The target is 4-oxalocrotonate tautomerase from Burkholderiales.

Target sequence: MPLTRISAPRHLPHAKVKALADAAQEALVSTCNVPPNDLFQLLARFDAEEMILDPTFGGVRRSLDACIVEITFLQGRTDEQKRQLYKQLTARAVEAGFRPDDVMIALVENSRMDWSLGHGVAYADHVQSSKQAES

Starting minibinder sequence: NFNYYFYLLFRKYRKKYAEIGRKAAAGLSPAEEERLRAQAKREYFAIFERLEKQFDAELAREERSGGGLSARTRSYRAYRRYRHHHH

Modelled complex:
Amino acid sequence: MPLTRISAPRHLPHAKVKALADAAQEALVSTCNVPPNDLFQLLARFDAEEMILDPTFGGVRRSLDACIVEITFLQGRTDEQKRQLYKQLTARAVEAGFRPDDVMIALVENSRMDWSLGHGVAYADHVQSSKQAES
Amino acid sequence: NFNYYFYLLFRKYRKKYAEIGRKAAAGLSPAEEERLRAQAKREYFAIFERLEKQFDAELAREERSGGGLSARTRSYRAYRRYRHHHH
């Protein structure tokens, strides 16, 4: 059930941004126990003047190809799972032609009460059938 | 402040990308656009690396002199500390 938002410069080819989205999903599946078919992604494109990233913060050497991958998912992953998520997502993005310094990842964790999947019903109020939730 | 020189470099790089974007909107081929952006990125990092070498040398000189680091050099050392080759 993770929601992945990718903010990318408009000048990047769509196929490259799609490959970054695929890298994110594959990393979630391999490191965070995400079922392969739990796929929610938004790919947003920005003109250069609307995407302003500090070129050196944190000792990173960012180019104008830098992207942000923001993932919102249910709490409960360990610190080690998160470390592996960052490593695997970045490694897969590098395989797709990204510089590792151009991939910034942010996680937002929340609870079932912080989701409504539709119909105005809090996810916390769903009957807990894991098969229905996983599909 | 060492960030100022990198900021000026990045601003020039951004202006070059904006120029390339205008040419692309005016009919520059996708292959030529990609070539121009790749060239601008290579030039940016070449200058970036020269600036890093200059600030590395300045840091080393100030550390040898023992008089404490200037604000610019302290700021650069913090950047280099985060810029470990394993991260």
């Amino acid at each position: 059930m993770p929601l992945t938002r990718i903010s990318a410069p408009r000048h990047l080819p769509h196929a490259k941004v799609k490959a970054l989205a695929d890298a994110a999903q594959e990393a979630l599946v391999s490191t965070c126990n995400v079922p392969p078919n739990d796929l929610f992604q938004l790919l947003a494109r920005f003109d250069a003047e609307e995407m302003i990233l500090d070129p050196t913060f944190g000792g990173v050497r960012r180019s104008l190809d830098a992207c942000i991958v923001e993932i919102t998912f249910l709490q409960g992953r360990t610190d080690e799972q998160k470390r592996q998520l960052y490593k695997q997502l970045t490694a897969r993005a590098v395989e797709a032609g990204f510089r590792p310094d151009d991939v910034m990842i942010a996680l937002v964790e929340n609870s079932r009460m912080d989701w409504s999947l539709g119909h105005g019903v809090a996810y916390a109020d769903h009957v807990q059938s894991s098969k229905q939730a996983e599909s | 402040n060492f960030n100022y020189y990198f900021y000026l470099l990045f601003r020039k790089y951004r202006k070059k990308y904006a120029e390339i974007g205008r040419k692309a909107a005016a009919g520059l081929s996708p292959a030529e656009e990609e070539r121009l952006r790749a060239q601008a990125k290579r030039e940016y990092f070449a200058i970036f690396e020269r600036l890093e070498k200059q600030f590395d040398a300045e840091l080393a000189r100030e550390e040898r002199s023992g008089g404490g680091l200037s604000a610019r050099t302290r700021s650069y050392r913090a950047y280099r500390r985060y810029r470990h080759h394993h991260h």

All structures here are computed, and whether a change strengthens, weakens or maintains binding is likewise predicted rather than measured.

## Variant 1: p.Arg37Ser

Arg37, in the binder's second helix, rests against target His11. The p.Arg37Ser variant's predicted affinity stays about level with that of the starting design, which remains the template. Serine hardly reaches His11, while binder Arg14 gains contact with target Ala48, Glu49 and Ile52. Either the His11 contact is worth little or these gains offset its loss.

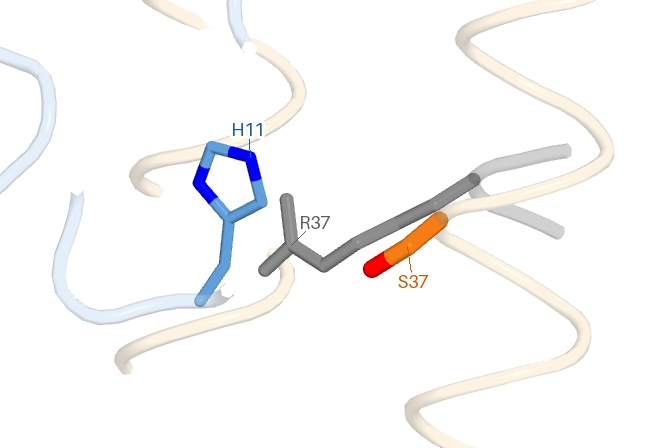
The p.Arg37Ser change beside target His11, with the old side chain in gray, the new one in orange and target residues in blue. These views use one predicted model apiece and draw its polar contacts as dashes; the text follows the consensus of the predictions, so the two can differ.

## Variant 2: p.Tyr13Trp and p.Arg83Ile

In the binder's first helix, Tyr13 touches target Ser63 and Leu64 and hydrogen-bonds to the Leu64 backbone. In the third, Arg83 lies along target Gly59 and Arg61, hydrogen-bonds to the Gly59 backbone and forms a salt bridge with Asp101. The predicted effect of p.Tyr13Trp with p.Arg83Ile is much weaker binding, and the template stands. No reliable placement on the target emerges. Isoleucine cannot supply arginine's polar interactions, and tryptophan may crowd the loop, but their effects cannot be separated.

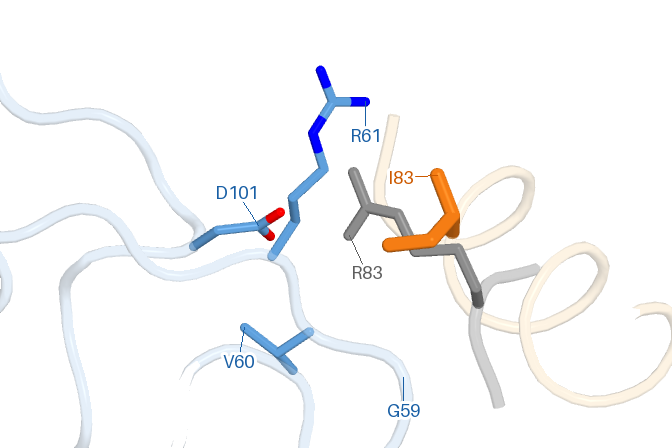
The p.Arg83Ile change with target Gly59, Val60, Arg61 and Asp101.

## Variant 3: p.Tyr17Pro and p.Phe45Ala

Binder Tyr17, in the first helix, meets target His11 and Leu64, while Phe45, in the second, covers target Arg61, Ser63 and Arg99. Engineered into the template, these changes are predicted to loosen binding greatly, and neither is kept. The bound arrangement is too uncertain to yield contacts. Proline tends to disrupt helices and alanine removes a broad packing surface, so either could be responsible.

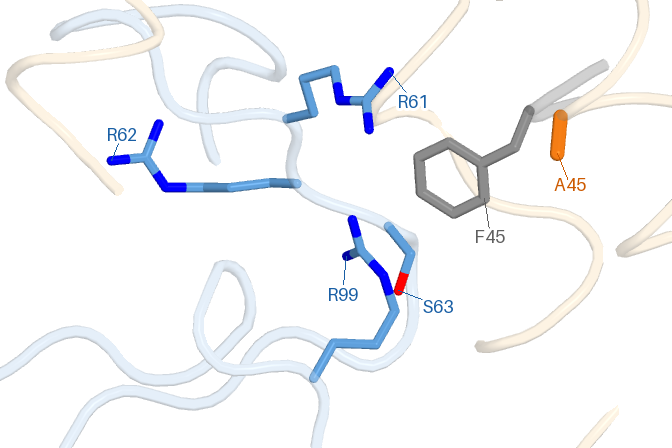
The p.Phe45Ala change, overlaid on the template's pose, with target Arg61, Arg62, Ser63 and Arg99.

## Variant 4: p.Glu52Asp

Glu52, in the binder's second helix, forms a salt bridge with target Arg61. The p.Glu52Asp variant's computed affinity sinks below the template's, so glutamate stays. Aspartate keeps the bridge, but binder Arg83 loses its packing against Arg61 and its pairing with target Asp101. The shorter acid may hold Arg61 differently and so unsettle the neighboring charges.

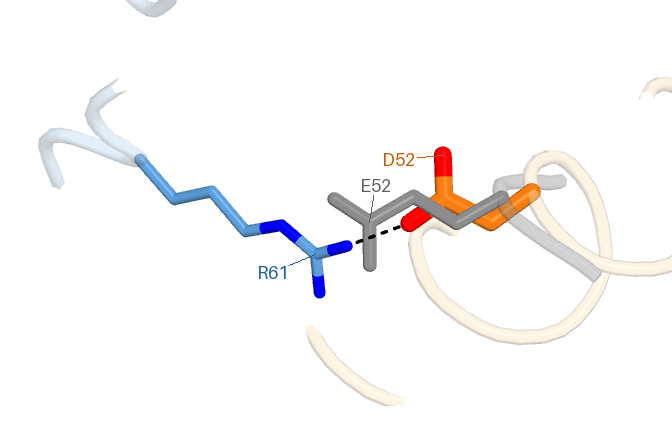
The p.Glu52Asp change beside target Arg61.

## Variant 5: p.Phe6Thr

Phe6, in the binder's first helix, lies against target Thr56. The expected effect of p.Phe6Thr is stronger binding, and this variant becomes the template. Threonine still touches Thr56. Binder Arg14 gains contact with target Ala48, Glu49 and Ile52, while binder Tyr13 and Lys41 lose some packing around target Ser63. A smaller side chain may let the helix settle better, but the contacts do not fully explain the gain, since the same Arg14 contacts brought no net benefit in variant 1.

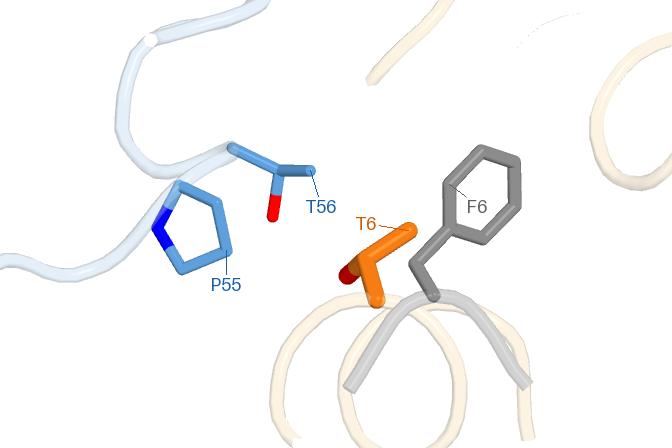
The p.Phe6Thr change with target Pro55 and Thr56.

## Variant 6: p.Glu52Arg

In the new template, binder Glu52 both packs against target Arg61 and pairs with its charge. Introducing p.Glu52Arg is expected to loosen binding sharply, and the change is discarded. Arg52 sets a positive charge beside Arg61, and binder Thr6, Phe10 and Arg14 also lose contacts. Repulsion in place of attraction is the likely cause. Together with the aspartate result, this suggests that both charge and reach matter here.

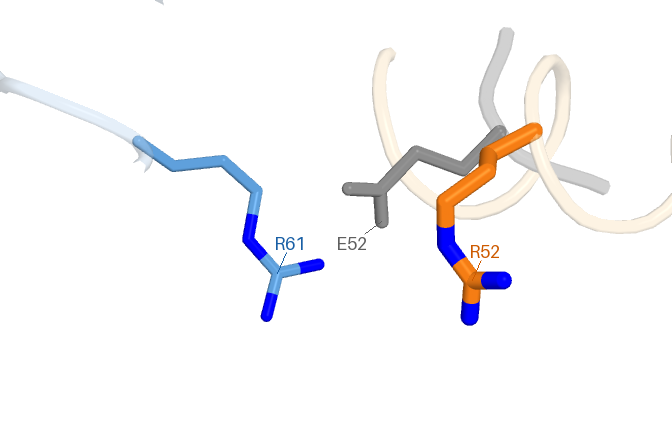
The p.Glu52Arg change beside target Arg61.

## Variant 7: p.Phe45His and p.Arg83His

Binder Phe45 spans target Arg61, Ser63 and Arg99, and binder Arg83 engages target Gly59, Arg61 and Asp101. With histidine at both positions, the modelled affinity falls far below that of the template, which is retained. His45 touches only Arg99. His83 still hydrogen-bonds to Gly59 but loses Arg61 and the Asp101 salt bridge. Both histidines thus give up contact with Arg61, and either substitution may contribute to the decline.

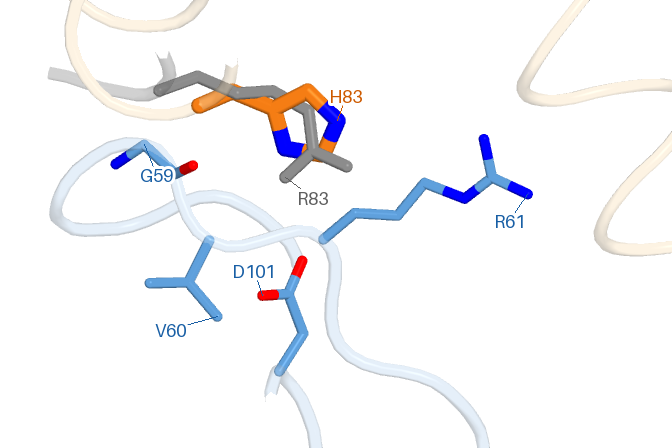
The p.Arg83His change with target Gly59, Val60, Arg61 and Asp101.

## Variant 8: p.Arg22Trp and p.Lys41Val

Arg22, in the binder's first helix, only grazes target Glu49, whereas Lys41, in the second, forms a salt bridge with target Asp65. The computed effect of these changes together is much weaker binding, so neither is adopted. Trp22 finds no lasting partner, and Val41 scarcely reaches target Ser63 or Asp65. Short, branched valine gives up the bridge with little packing in return and suits helices poorly, although a cost from tryptophan cannot be excluded.

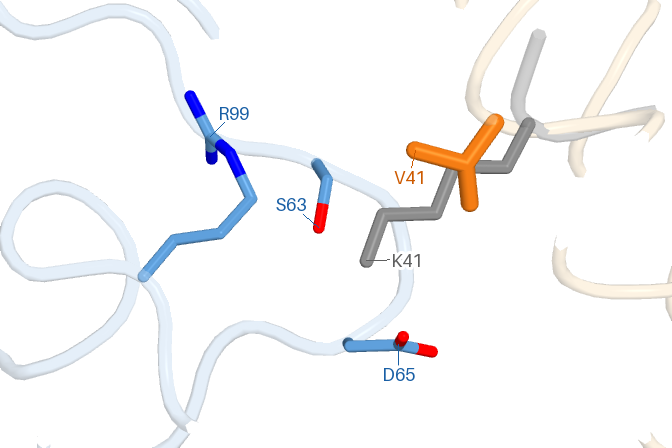
The p.Lys41Val change with target Ser63, Asp65 and Arg99.

## Variant 9: p.Arg83His

This change alone replaces the binder arginine that links target Gly59, Arg61 and Asp101. Engineered into the template, p.Arg83His is predicted to loosen binding and is not retained. Histidine keeps the Gly59 hydrogen bond but loses the other partners, probably because it is shorter and largely uncharged. The decline is milder than in variant 7, implying that p.Phe45His carried an additional cost there.

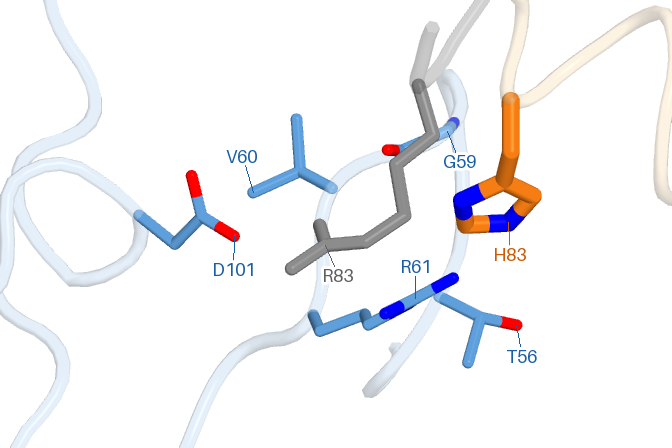
The p.Arg83His change with target Thr56, Gly59, Val60, Arg61 and Asp101.

## Variant 10: p.Ala18Ser

Ala18, in the binder's first helix, touches target Glu49. The p.Ala18Ser variant's predicted affinity roughly matches the template's, and alanine is kept. The new hydroxyl hydrogen-bonds to Glu49, but such a bond may do little more than replace those that both groups would make with water.

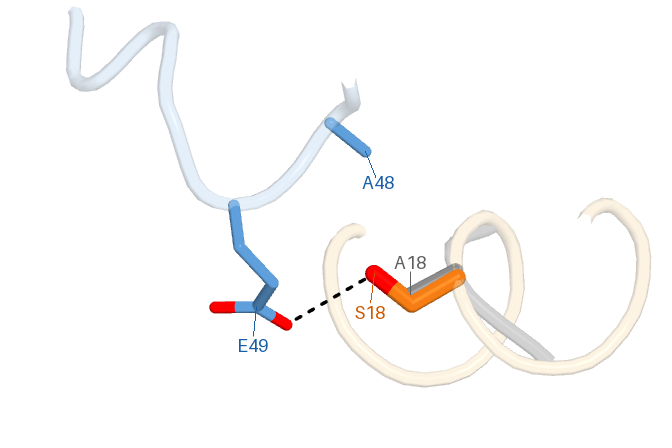
The p.Ala18Ser change with target Ala48 and Glu49.

## Variant 11: p.Ala26Glu and p.Arg83His

Binder Ala26, in the first helix, has no consistent contact with the target, while Arg83 reaches target Gly59, Arg61 and Asp101. The expected effect of changing both is weaker binding, leaving the template as it is. Glu26 also stays clear of the target. His83 now touches Arg61 as well as Gly59, yet still lacks the Asp101 bridge. The resemblance to variant 9 points to that missing charge pair as the shared weakness.

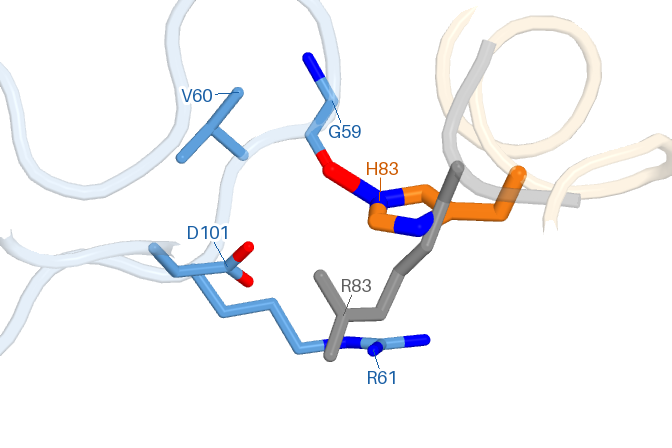
The p.Arg83His change with target Gly59, Val60, Arg61 and Asp101.

## Variant 12: p.Lys41Met and p.Tyr82Leu

Binder Lys41 pairs with target Asp65, and Tyr82, in the third helix, only brushes target Gly58 and Gly59. Together, these changes are predicted to tighten binding, and both enter the template. Met41 trades the salt bridge for packing against target Ser63 and Leu64. Leu82 settles against Gly58, and binder His86 gains a hydrogen bond to the Gly58 backbone and contact with Gly59. Long, flexible methionine may reach a surface that valine could not, and leucine may let its helix approach the glycines, but neither change can be credited alone.

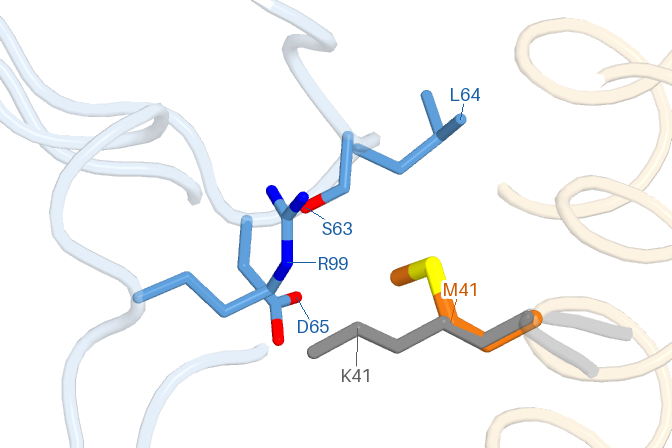
The p.Lys41Met change with target Ser63, Leu64, Asp65 and Arg99.

## Variant 13: p.Tyr44Ile and p.Glu49Arg

In the binder's second helix, Tyr44 hydrogen-bonds to the backbone of target Arg62 and touches Leu64, while Glu49 forms a salt bridge with target Arg61. This variant's computed affinity sinks far below the template's, and both changes are dropped. Ile44 keeps the Leu64 contact but has no hydroxyl for the hydrogen bond. Arg49 brings a like charge close to Arg61, echoing p.Glu52Arg, though both losses may matter.

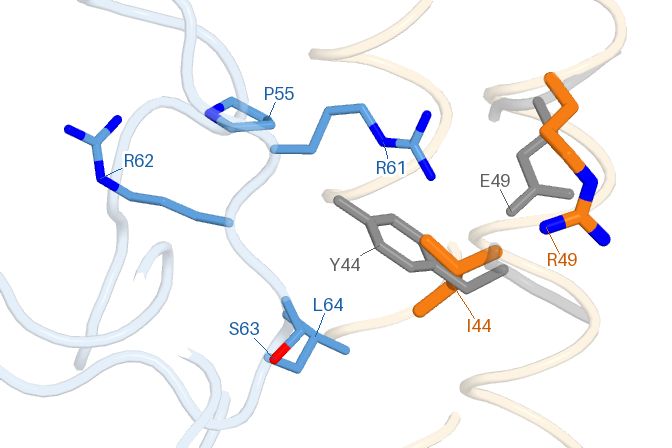
The p.Tyr44Ile and p.Glu49Arg changes with target Pro55, Arg61, Arg62, Ser63 and Leu64.

## Variant 14: p.Tyr17Trp

Binder Tyr17 lies against target His11 and Leu64. The predicted effect of p.Tyr17Trp is weaker binding, so tyrosine remains. Tryptophan keeps both contacts and adds a hydrogen bond to His11, but binder Met41 loses its hold on Leu64. The larger ring may disturb the packing around that leucine by more than the new bond repays.

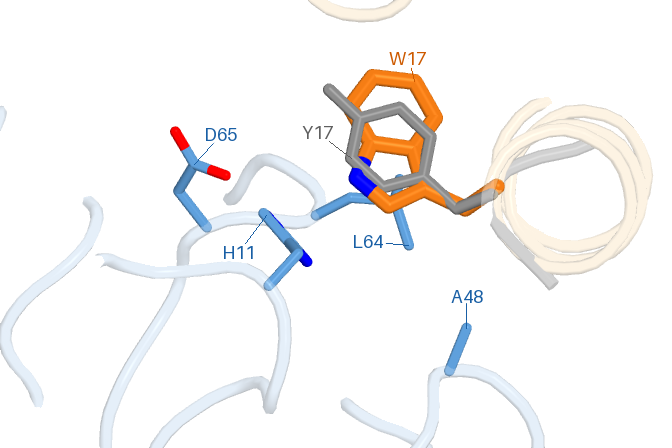
The p.Tyr17Trp change with target His11, Ala48, Leu64 and Asp65.

## Variant 15: p.Phe2Val and p.Arg83Tyr

Phe2, at the start of the binder's first helix, rests on target Thr56, and binder Arg83 bonds to the target's Gly59 backbone and Asp101. Built into the template, the pair is expected to loosen binding greatly and is set aside. Val2 makes no lasting contact. Tyr83 packs against Gly59 and Arg61 but forms neither of arginine's bonds, and binder Arg80 now lies near the like charge of Arg61. A new hydrogen bond from binder His87 to Asp101 apparently cannot compensate, and the share due to each change is unresolved.

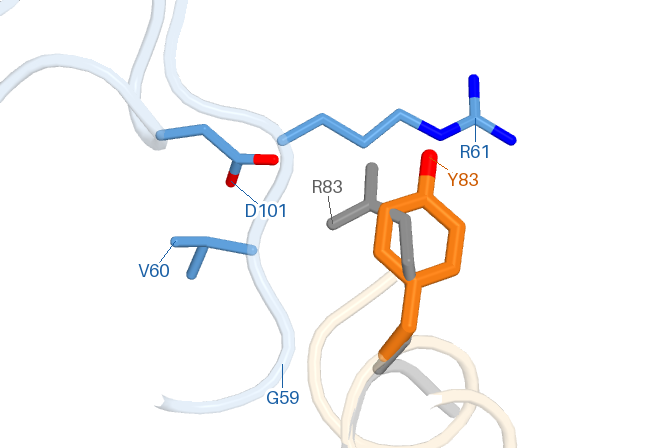
The p.Arg83Tyr change with target Gly59, Val60, Arg61 and Asp101.

## Variant 16: p.Asn3Arg

Asn3, in the binder's first helix, hydrogen-bonds to target Thr56. The p.Asn3Arg variant's modelled affinity rises above the template's, and the change is carried forward. Arginine exchanges that hydrogen bond for a salt bridge with target Asp54. Its length and positive charge plausibly let it engage an acid that asparagine left unused.

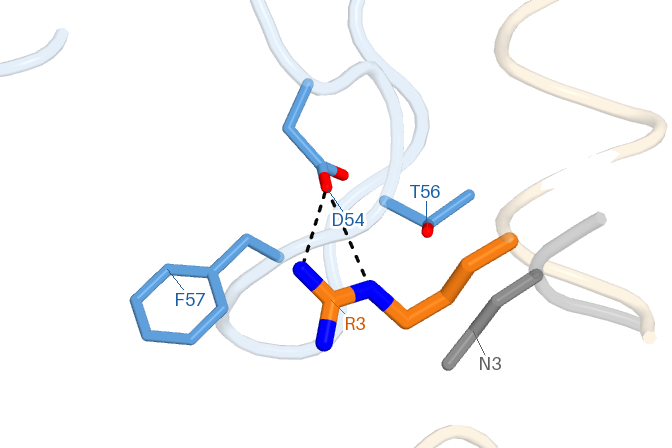
The p.Asn3Arg change with target Asp54, Thr56 and Phe57.

## What the predictions favor

The best design combines p.Asn3Arg, p.Phe6Thr, p.Lys41Met and p.Tyr82Leu. Its interface is modelled with confidence, and it is predicted to bind far more strongly than the starting design.

Final sequence: NFRYYTYLLFRKYRKKYAEIGRKAAAGLSPAEEERLRAQAMREYFAIFERLEKQFDAELAREERSGGGLSARTRSYRAYRRLRHHHH

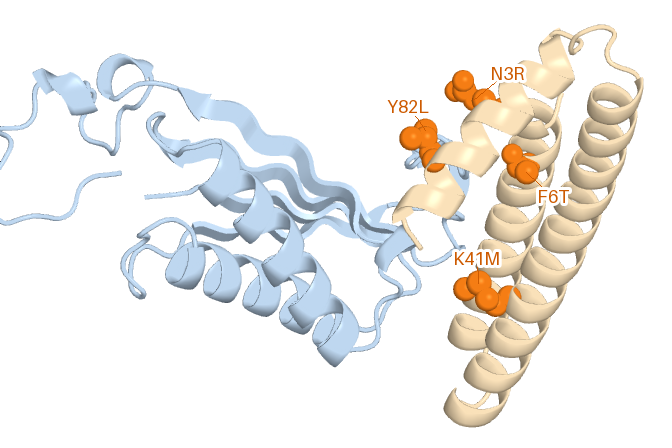
The final complex, with the target in pale blue, the binder in pale orange and side chains that differ from the start as orange spheres.

The interface centers on the target loop from Ile52 to Asp65. The predictions favor matching the charges in and around it, with glutamate at binder position 52 facing target Arg61, arginine at 83 reaching target Asp101, and arginine at 3 reaching target Asp54. Binder Phe45 and Phe48 supply broad aromatic surfaces against Arg61, while Tyr44, Arg83 and His86 hydrogen-bond to the loop's backbone.

Elsewhere, fit appears to matter more than size. Threonine is preferred to phenylalanine at binder position 6, beside target Thr56, and tyrosine to tryptophan at 17, beside target Leu64. Methionine at 41 and leucine at 82 are favored as a pair, packing against target Leu64 and Gly58 respectively. Binder positions 18 and 37 tolerate serine.

The predictions argue against a positive charge at binder position 52, and probably at 49, against shortening the acid at 52, and against replacing Phe45 or Arg83. They also caution against adding a hydrogen bond at the expense of the packing around target Leu64.